# A nanobody against a DUF6879 domain-containing protein

The target is a DUF6879 domain-containing protein from Actinomycetes, possibly a single domain of it, and the binder is a 126-residue nanobody. All structures and binding outcomes here are computational predictions, and none has been measured experimentally.

Target sequence: MGTPLTDDEFADQLRMFDHTAFRLELQPAYLEPSEHDTVAKFLAGSPEPPTQVPGLAAWFEQIAELTQQGKRIERVRVHEDPPTDYQRWERWIGRWNVEAGEEIHYLTRARAHEIGLLPAAGNVDWWLLDSSRLIMMRFDEVGHRISNELVTDPATVVQACAWRDLAVHYAAPTNARSAAA

Starting nanobody: QVQLVESGGGLVQAGGSLRLSCAVSGRTSGIIGSGWFRQAPGKEREFVATIFRRLGTTLYADSVKGRFTISRDTAKNMVFLQMNSLKIEDTALYYCAVLSRFRLTGLEDPSRYEYWGQGTQVTVSS

Predicted structure:
């Protein structure tokens, strides 16, 4: 049972967490109006600098601000193999996210099934904030965002923490695991 | 409570230059970006430029790109707009504005900016 969030309330949640934010991305493409033109330019072979796309510039600024405050922003992107057109764009743009301070990891959908993350985690994207609350993000079949809901149910949050840990463990580079040994 | 005071407007011939200044004071913590908008008589308020606080990233409306430069002096809490190669259609009341809430969309939308100055008039004559 979740509490619906407006777009402004959702944005506030992503600014106001105390320590960590983790995103699981499951859709093969997202239909975000602010990205339509820049994705099209990329696919046509004439990419523009992402810092000149207002929504991306704003996100990079937010990442840099949060990182300056000592917070962590991390995501795992579950991609097709071969990737969709949108996912090719995501792989290209991701270095700007990383330069701003975001931690981005990739898993193929096949690997996500192999490690037991899917189908168990379902097909709804989410942000896990401070390991204590979720924003469940629902999309239609073409990638249009339908809703955002805040969920604080303890059993649901604990399960999401477990899925985050699983996803991050298997998406991390092999050398990171070797260092932990 | 943030206060913004613009200065530097005036009358200039087409092809000329002006530099606008915006002094930002009050509770400035939490400001993530500063920008300039303009409004000609009978028209909607139009986005001109924004500069972000942390990364210093600049964004411009297509109509001013290459002619206008937004900049800042962080130590003095000042934002500037250098306007070169001015055209008659640049005639407008120019407003300084600040963004204090993170937004993924609508940076060109005046309703996203929380605090505004009173404006400084720029008039470009032939």
């Amino acid at each position: 049972m979740g509490t619906p969030l407006t777009d402004d309330e959702f944005a506030d949640q992503l600014r106001m967490f105390d320590h960590t934010a983790f995103r699981l991305e499951l859709q093969p493409a997202y239909l975000e109006p602010s990205e339509h033109d820049t994705v099209a330019k990329f696919l046509a072979g004439s990419p523009e600098p992402p810092t000149q796309v207002p929504g991306l510039a704003a996100w990079f600024e937010q990442i840099a601000e949060l990182t300056q405050q000592g917070k962590r922003i991390e995501r795992v992107r579950v991609h097709e193999d071969p990737p969709t057109d949108y996912q090719r764009w995501e792989r290209w743009i991701g270095r700007w996210n990383v330069e701003a301070g975001e931690e981005i990891h990739y898993l193929t959908r096949a690997r996500a099934h192999e490690i037991g993350l899917l189908p168990a985690a379902g097909n709804v994207d989410w942000w896990l904030l401070d390991s204590s609350r979720l924003i469940m993000m629902r999309f239609d079949e073409v990638g249009h965002r339908i809703s955002n809901e805040l969920v604080t149910d303890p059993a649901t949050v604990v399960q999401a923490c477990a899925w985050r840990d699983l996803a991050v463990h298997y998406a991390a580079p092999t050398n990171a695991r070797s260092a932990a040994a | 409570q943030v206060q913004l005071v613009e200065s530097g407007g005036g009358l200039v011939q087409a092809g000329g230059s002006l530099r606008l200044s915006c002094a930002v004071s009050g509770r400035t913590s939490g400001i993530i970006g500063s920008g300039w908008f303009r409004q000609a008589p009978g028209k909607e308020r139009e986005f001109v430029a924004t500069i972000f606080r942390r990364l210093g990233t600049t964004l411009y409306a297509d109509s001013v790109k290459g002619r206008f430069t937004i900049s800042r002096d962080t130590a003095k809490n000042m934002v500037f707009l250098q306007m070169n190669s001015l055209k008659i259609e640049d005639t407008a009341l120019y407003y300084c504005a600040v963004l204090s809430r993170f937004r993924l969309t609508g940076l060109e939308d005046p309703s996203r900016y929380e605090y505004w100055g009173q404006g400084t008039q720029v008039t470009v004559s032939s």

Numbering runs sequentially along each chain rather than following an antibody scheme.

The starting design sits on a largely helical surface. In CDR2, F52 rests against target A57, A58 and E61, and L55 against F60, E61 and A64. Binder R53, R54 and L55 make backbone hydrogen bonds to target E61, while R54 also forms a salt bridge with E65. Binder T57, T58 and L59 lie along target T51, Q52 and P54.

In CDR3, R101 and R103 pair with target D12 and D8, though R101 is also near the like charge of target R15. Binder F102 and L104 meet target W59, and L107 meets P54.

All mutations are in the nanobody. Each variant is compared with its parent, the best design up to that point.

## E108L, S111D and R112K

The variant with E108L, S111D and R112K, all in CDR3, ranks higher than the starting design. Binder E108 only grazes target P54, whereas leucine settles against it, a reasonable match for proline's nonpolar ring. Position 111 has no stable contact either way, and K112 loses the arginine's faint touch on target D8. No individual contribution is isolated, and all three mutations carry forward.

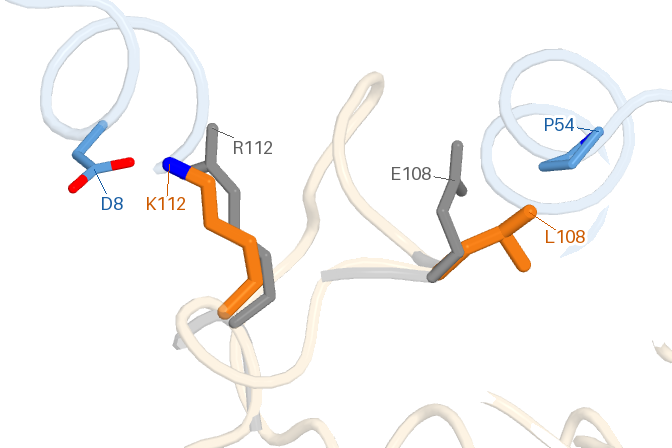
E108L and R112K are shown with target D8 and P54, with old side chains in gray, new ones in orange and target residues in blue. These views use one predicted model apiece and draw its polar contacts as dashes; some don't hold up in repeat predictions, and the text doesn't count them.

## F52Y and R54Y

Introducing F52Y and R54Y into CDR2 is predicted to impair binding severely. Y52 keeps phenylalanine's contacts with target A57, A58 and E61. Y54 retains the backbone hydrogen bond to E61 but loses the E65 salt bridge and the A64 contact. The missing charge pair is a plausible cause, although the added hydroxyl at 52 may also cost something.

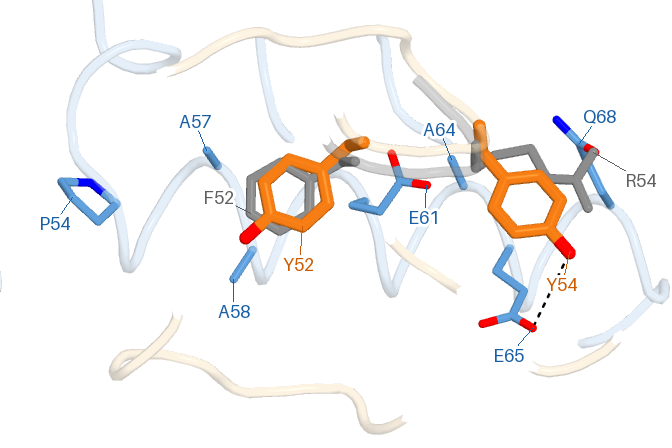
F52Y and R54Y are shown with target residues including A57, A58, E61 and E65.

## I32V, F52K and L59I

Combining I32V in CDR1 with F52K and L59I in CDR2 gives a far lower rank. The variant cannot be placed reliably on the target, so its contacts are unknown. In the parent, F52 covers target A57 and A58, and a charged lysine would probably suit these small nonpolar residues poorly.

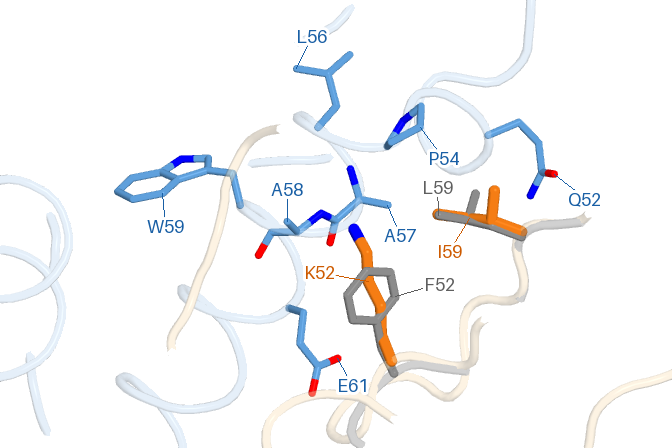
F52K and L59I are overlaid on the parent's pose, with target residues including Q52, P54, A57 and A58.

## R54H and R103Y

R54H in CDR2 with R103Y in CDR3 is inferior by the score. The shorter, mostly neutral H54 still meets target E61 and E65 but gives up A64, Q68 and the E65 salt bridge. Y103 only brushes target D8, with which arginine paired, and A58. Either lost salt bridge could contribute.

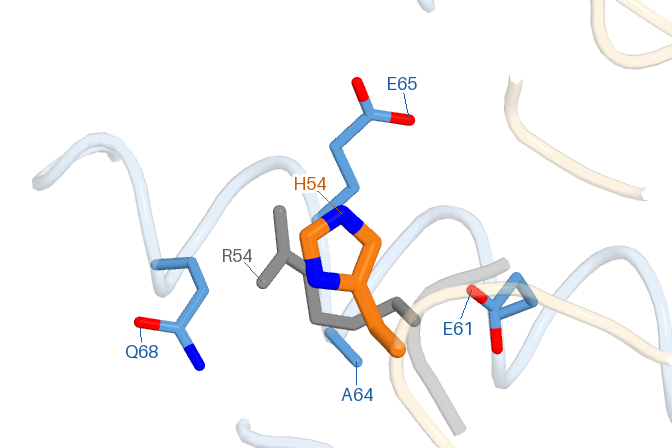
R54H is shown with target E61, A64, E65 and Q68.

## I32V and L108E

With I32V and the reversion L108E, the rank is essentially unchanged, and the parent stays. V32 loses isoleucine's light contacts with target E61 and Q62, E108 leaves P54, and binder L107 comes away from A58. This suggests that leucine's contact with P54 does not by itself explain the earlier gain.

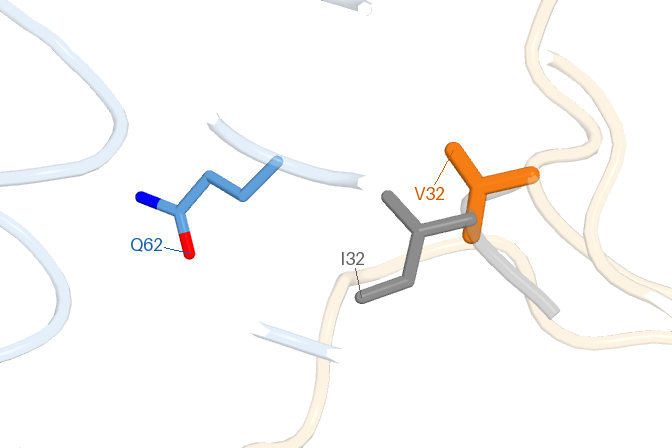
I32V is shown with target Q62.

## I32V and F102P

Pairing I32V with F102P in CDR3 makes little difference to predicted binding, so neither is kept. Binder F102 lies against target A11, R15, W59 and Q62, while proline retains only R15. V32 grazes E61, and binder T58 loses its backbone hydrogen bond to Q52. Despite its broad contacts, the aromatic ring appears dispensable.

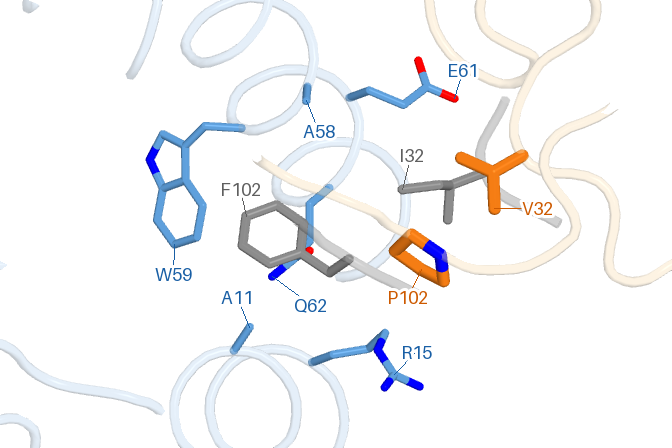
F102P and I32V are shown with target residues including A11, R15, W59 and Q62.

## G33Q and E114D

G33Q in CDR1 and E114D in CDR3 together are predicted to improve binding, and both enter the parent. Neither position has a persistent contact with the target before or after, so the contacts offer no explanation. An effect on loop shape is possible, since replacing glycine restricts the backbone.

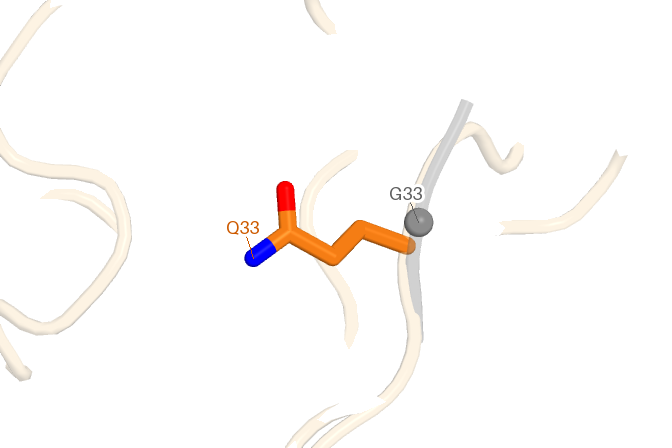
G33Q is shown, with no target residue close enough to be drawn.

## I32V and F102L

The combination of I32V and F102L is superior by the score and becomes the parent. L102 keeps target R15 and Q62, releases A11 and W59, and reaches E65, while V32 lightly touches E61 and E65. Binder L104 gains target A58, although R103 loses its D8 salt bridge and L108 its P54 contact. Leucine may fit better among the long polar side chains here. I32V brought no gain in earlier combinations, which points toward F102L without isolating it.

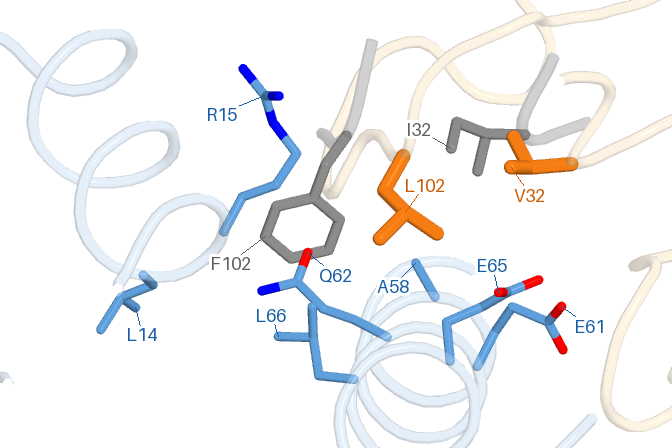
F102L and I32V are shown with target residues including R15, E61, Q62 and E65.

## F52D and L55R

The CDR2 mutations F52D and L55R rank far below the parent. No dependable binding pose emerges. Both put charges where hydrophobic side chains met the target helix: F52 at A57 and A58, and L55 at F60 and A64. Aspartate at 52 could also repel target E61.

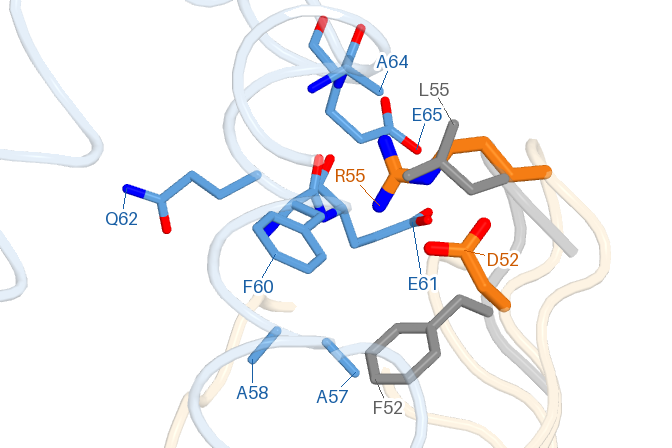
F52D and L55R are overlaid on the parent's pose, with target residues including A57, A58, F60, E61 and A64.

## F52H, R53K and L102F

Predicted binding falls sharply with F52H, R53K and L102F. Again the modeled placement is uncertain. Histidine is smaller and more polar than F52, and lysine may not reproduce the salt bridge that binder R53 makes with target E65 in the parent. Earlier parents accommodate F102, so the CDR2 mutations are the likelier source of the lost pose.

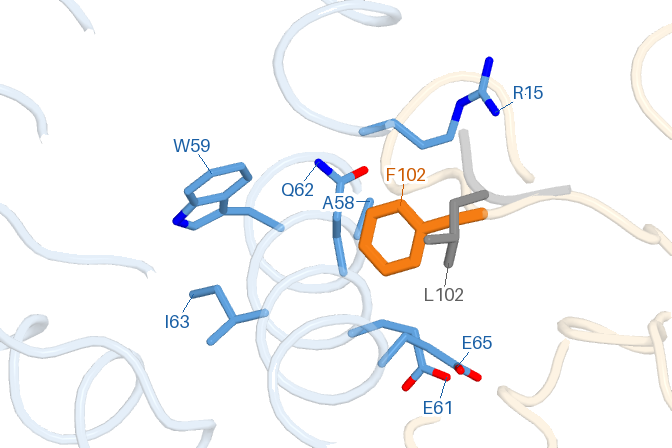
L102F is overlaid on the parent's pose, with target residues including R15, Q62 and E65.

## R54Q and L59I

R54Q with L59I, both in CDR2, ranks lower. Q54 preserves the backbone hydrogen bond to target E61 and the contacts with A64, E65 and Q68, but cannot form the salt bridge. I59 keeps target P54 and loses Q52, while binder L102 shifts from R15 and E65 to E61. The result suggests that charge matters at 54, though L59I may share the cost.

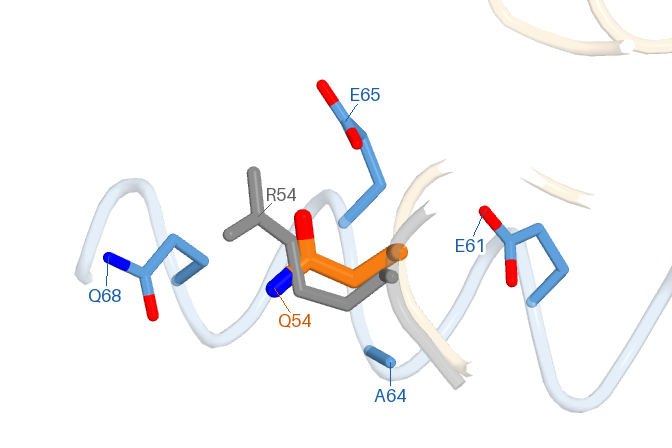
R54Q is shown with target E61, A64, E65 and Q68.

## V32F, F52W and T58I

V32F in CDR1 with F52W and T58I in CDR2 scores about level with the parent, which is retained. W52 covers the same target A57, A58 and E61, F32 leans on E65, and I58 keeps the backbone hydrogen bond to Q52. Backbone bonding to target E61 is lost at binder R53 and gained at G56 and T57. Position 52 evidently has room for a larger, mostly hydrophobic ring in this combination.

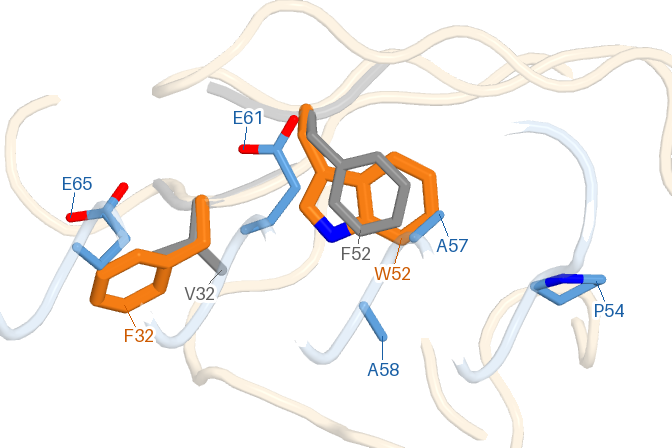
F52W and V32F are shown with target residues including A57, A58, E61 and E65.

## L59P, L102F and L107F

A variant carrying L59P in CDR2 and L102F and L107F in CDR3 is markedly inferior by the score. P59 keeps target P54 but loses Q52. F102 gains a backbone hydrogen bond to R15 and trades E65 for E61, F107 adds G55, and binder L104 moves from A58 to A11. The new contacts do not compensate, perhaps because proline distorts the CDR2 backbone or the rings crowd CDR3.

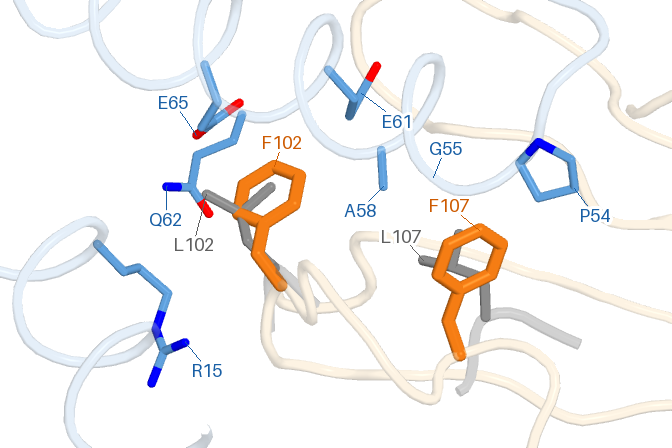
L102F and L107F are shown with target residues including R15, P54, G55, A58 and Q62.

## G56S and R103Y

G56S in CDR2 and R103Y in CDR3 leave predicted binding much the same and are not adopted. Before and after, position 56 only skims target E61 and position 103 only skims A58, though neighboring CDR3 contacts shift. R103 has no D8 salt bridge in this parent, so the result cannot settle its role in the earlier R54H variant.

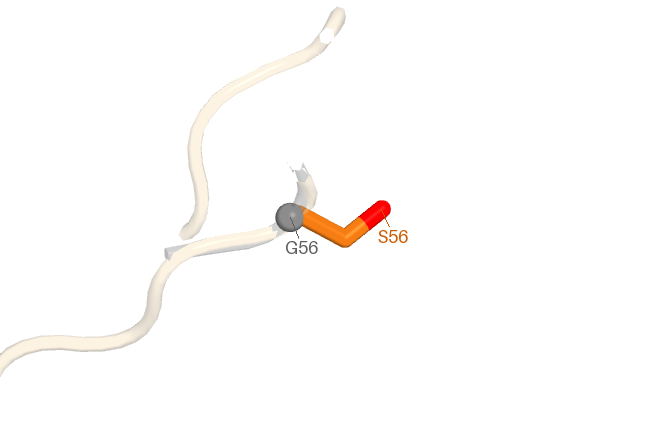
G56S is shown, with no target residue near enough to appear.

## R54W and L102K

Together, R54W in CDR2 and L102K in CDR3 are predicted to impair binding greatly. W54 loses target A64 and the E65 salt bridge, and binder R53 also stops pairing with E65. K102 makes its own salt bridge to E65, but loses Q62 and lies against the positively charged target R15. A charge supplied from CDR3 apparently does not replace the CDR2 arrangement.

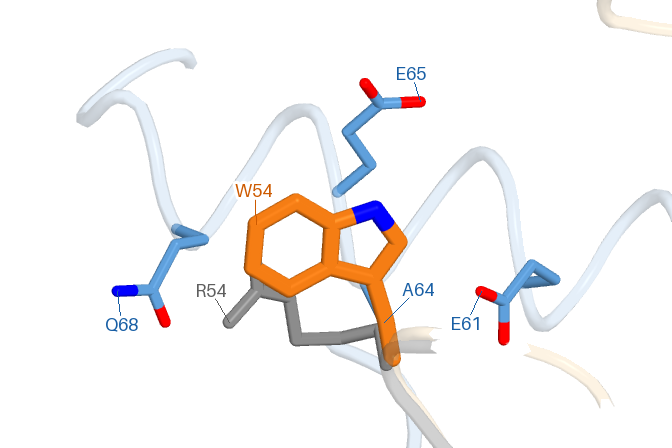
R54W is shown with target E61, A64, E65 and Q68.

## L55V and L104P

Making L55V in CDR2 and L104P in CDR3 lowers the rank substantially. The shorter V55 still bonds to target E61 through the backbone but no longer reaches F60 or A64. P104 leaves A58, W59 and Q62 for A11, and binder L102 loses R15 and E65. Hydrophobic coverage shrinks in both loops, which probably explains the decline.

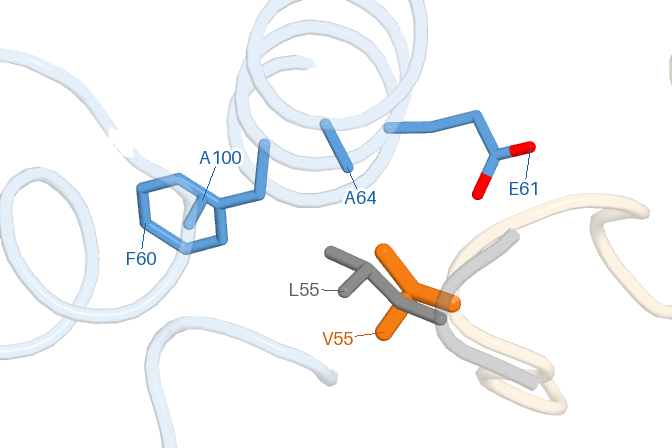
L55V is shown with target residues including F60, E61 and A64.

## The resulting design

The best design carries I32V, G33Q, F102L, E108L, S111D, R112K and E114D. It ranks far above the start and has a confidently predicted interface, with the CDR2 sequence unchanged.

Final nanobody: QVQLVESGGGLVQAGGSLRLSCAVSGRTSGIVQSGWFRQAPGKEREFVATIFRRLGTTLYADSVKGRFTISRDTAKNMVFLQMNSLKIEDTALYYCAVLSRLRLTGLLDPDKYDYWGQGTQVTVSS

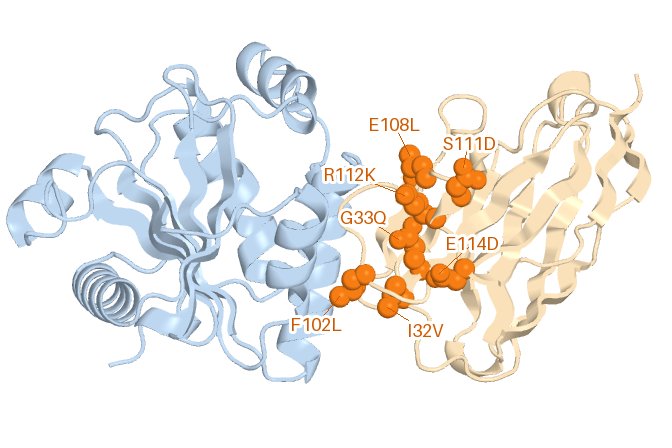
The final complex has the target in pale blue, the binder in pale orange and the side chains that differ from the start as orange spheres.

## What this target wants from a binder

The predictions favor a CDR2 that makes backbone hydrogen bonds to target E61 and Q52 and presents arginines at 53 and 54 to E65. Every variant replacing R54 loses its salt bridge and ranks lower. Position 52 suits a hydrophobic aromatic over target A57 and A58: phenylalanine, with tryptophan tolerated. Leucine is favored at 55, reaching target F60 and A64, and at 59, spanning Q52 and P54.

In CDR3, the favored models pair R101 with target D12 and place leucines at 102 against R15, Q62 and E65, at 104 against A58, W59 and Q62, and at 107 against P54 and A58. Positions 32, 56, 58, 103 and 108 appear more permissive.

The predictions argue against charged or more polar residues at 52, a neutral residue at 54, a shorter or charged side chain at 55, lysine at 102, and proline at 59 or 104. Because every variant combines mutations, these position-by-position preferences remain inferences.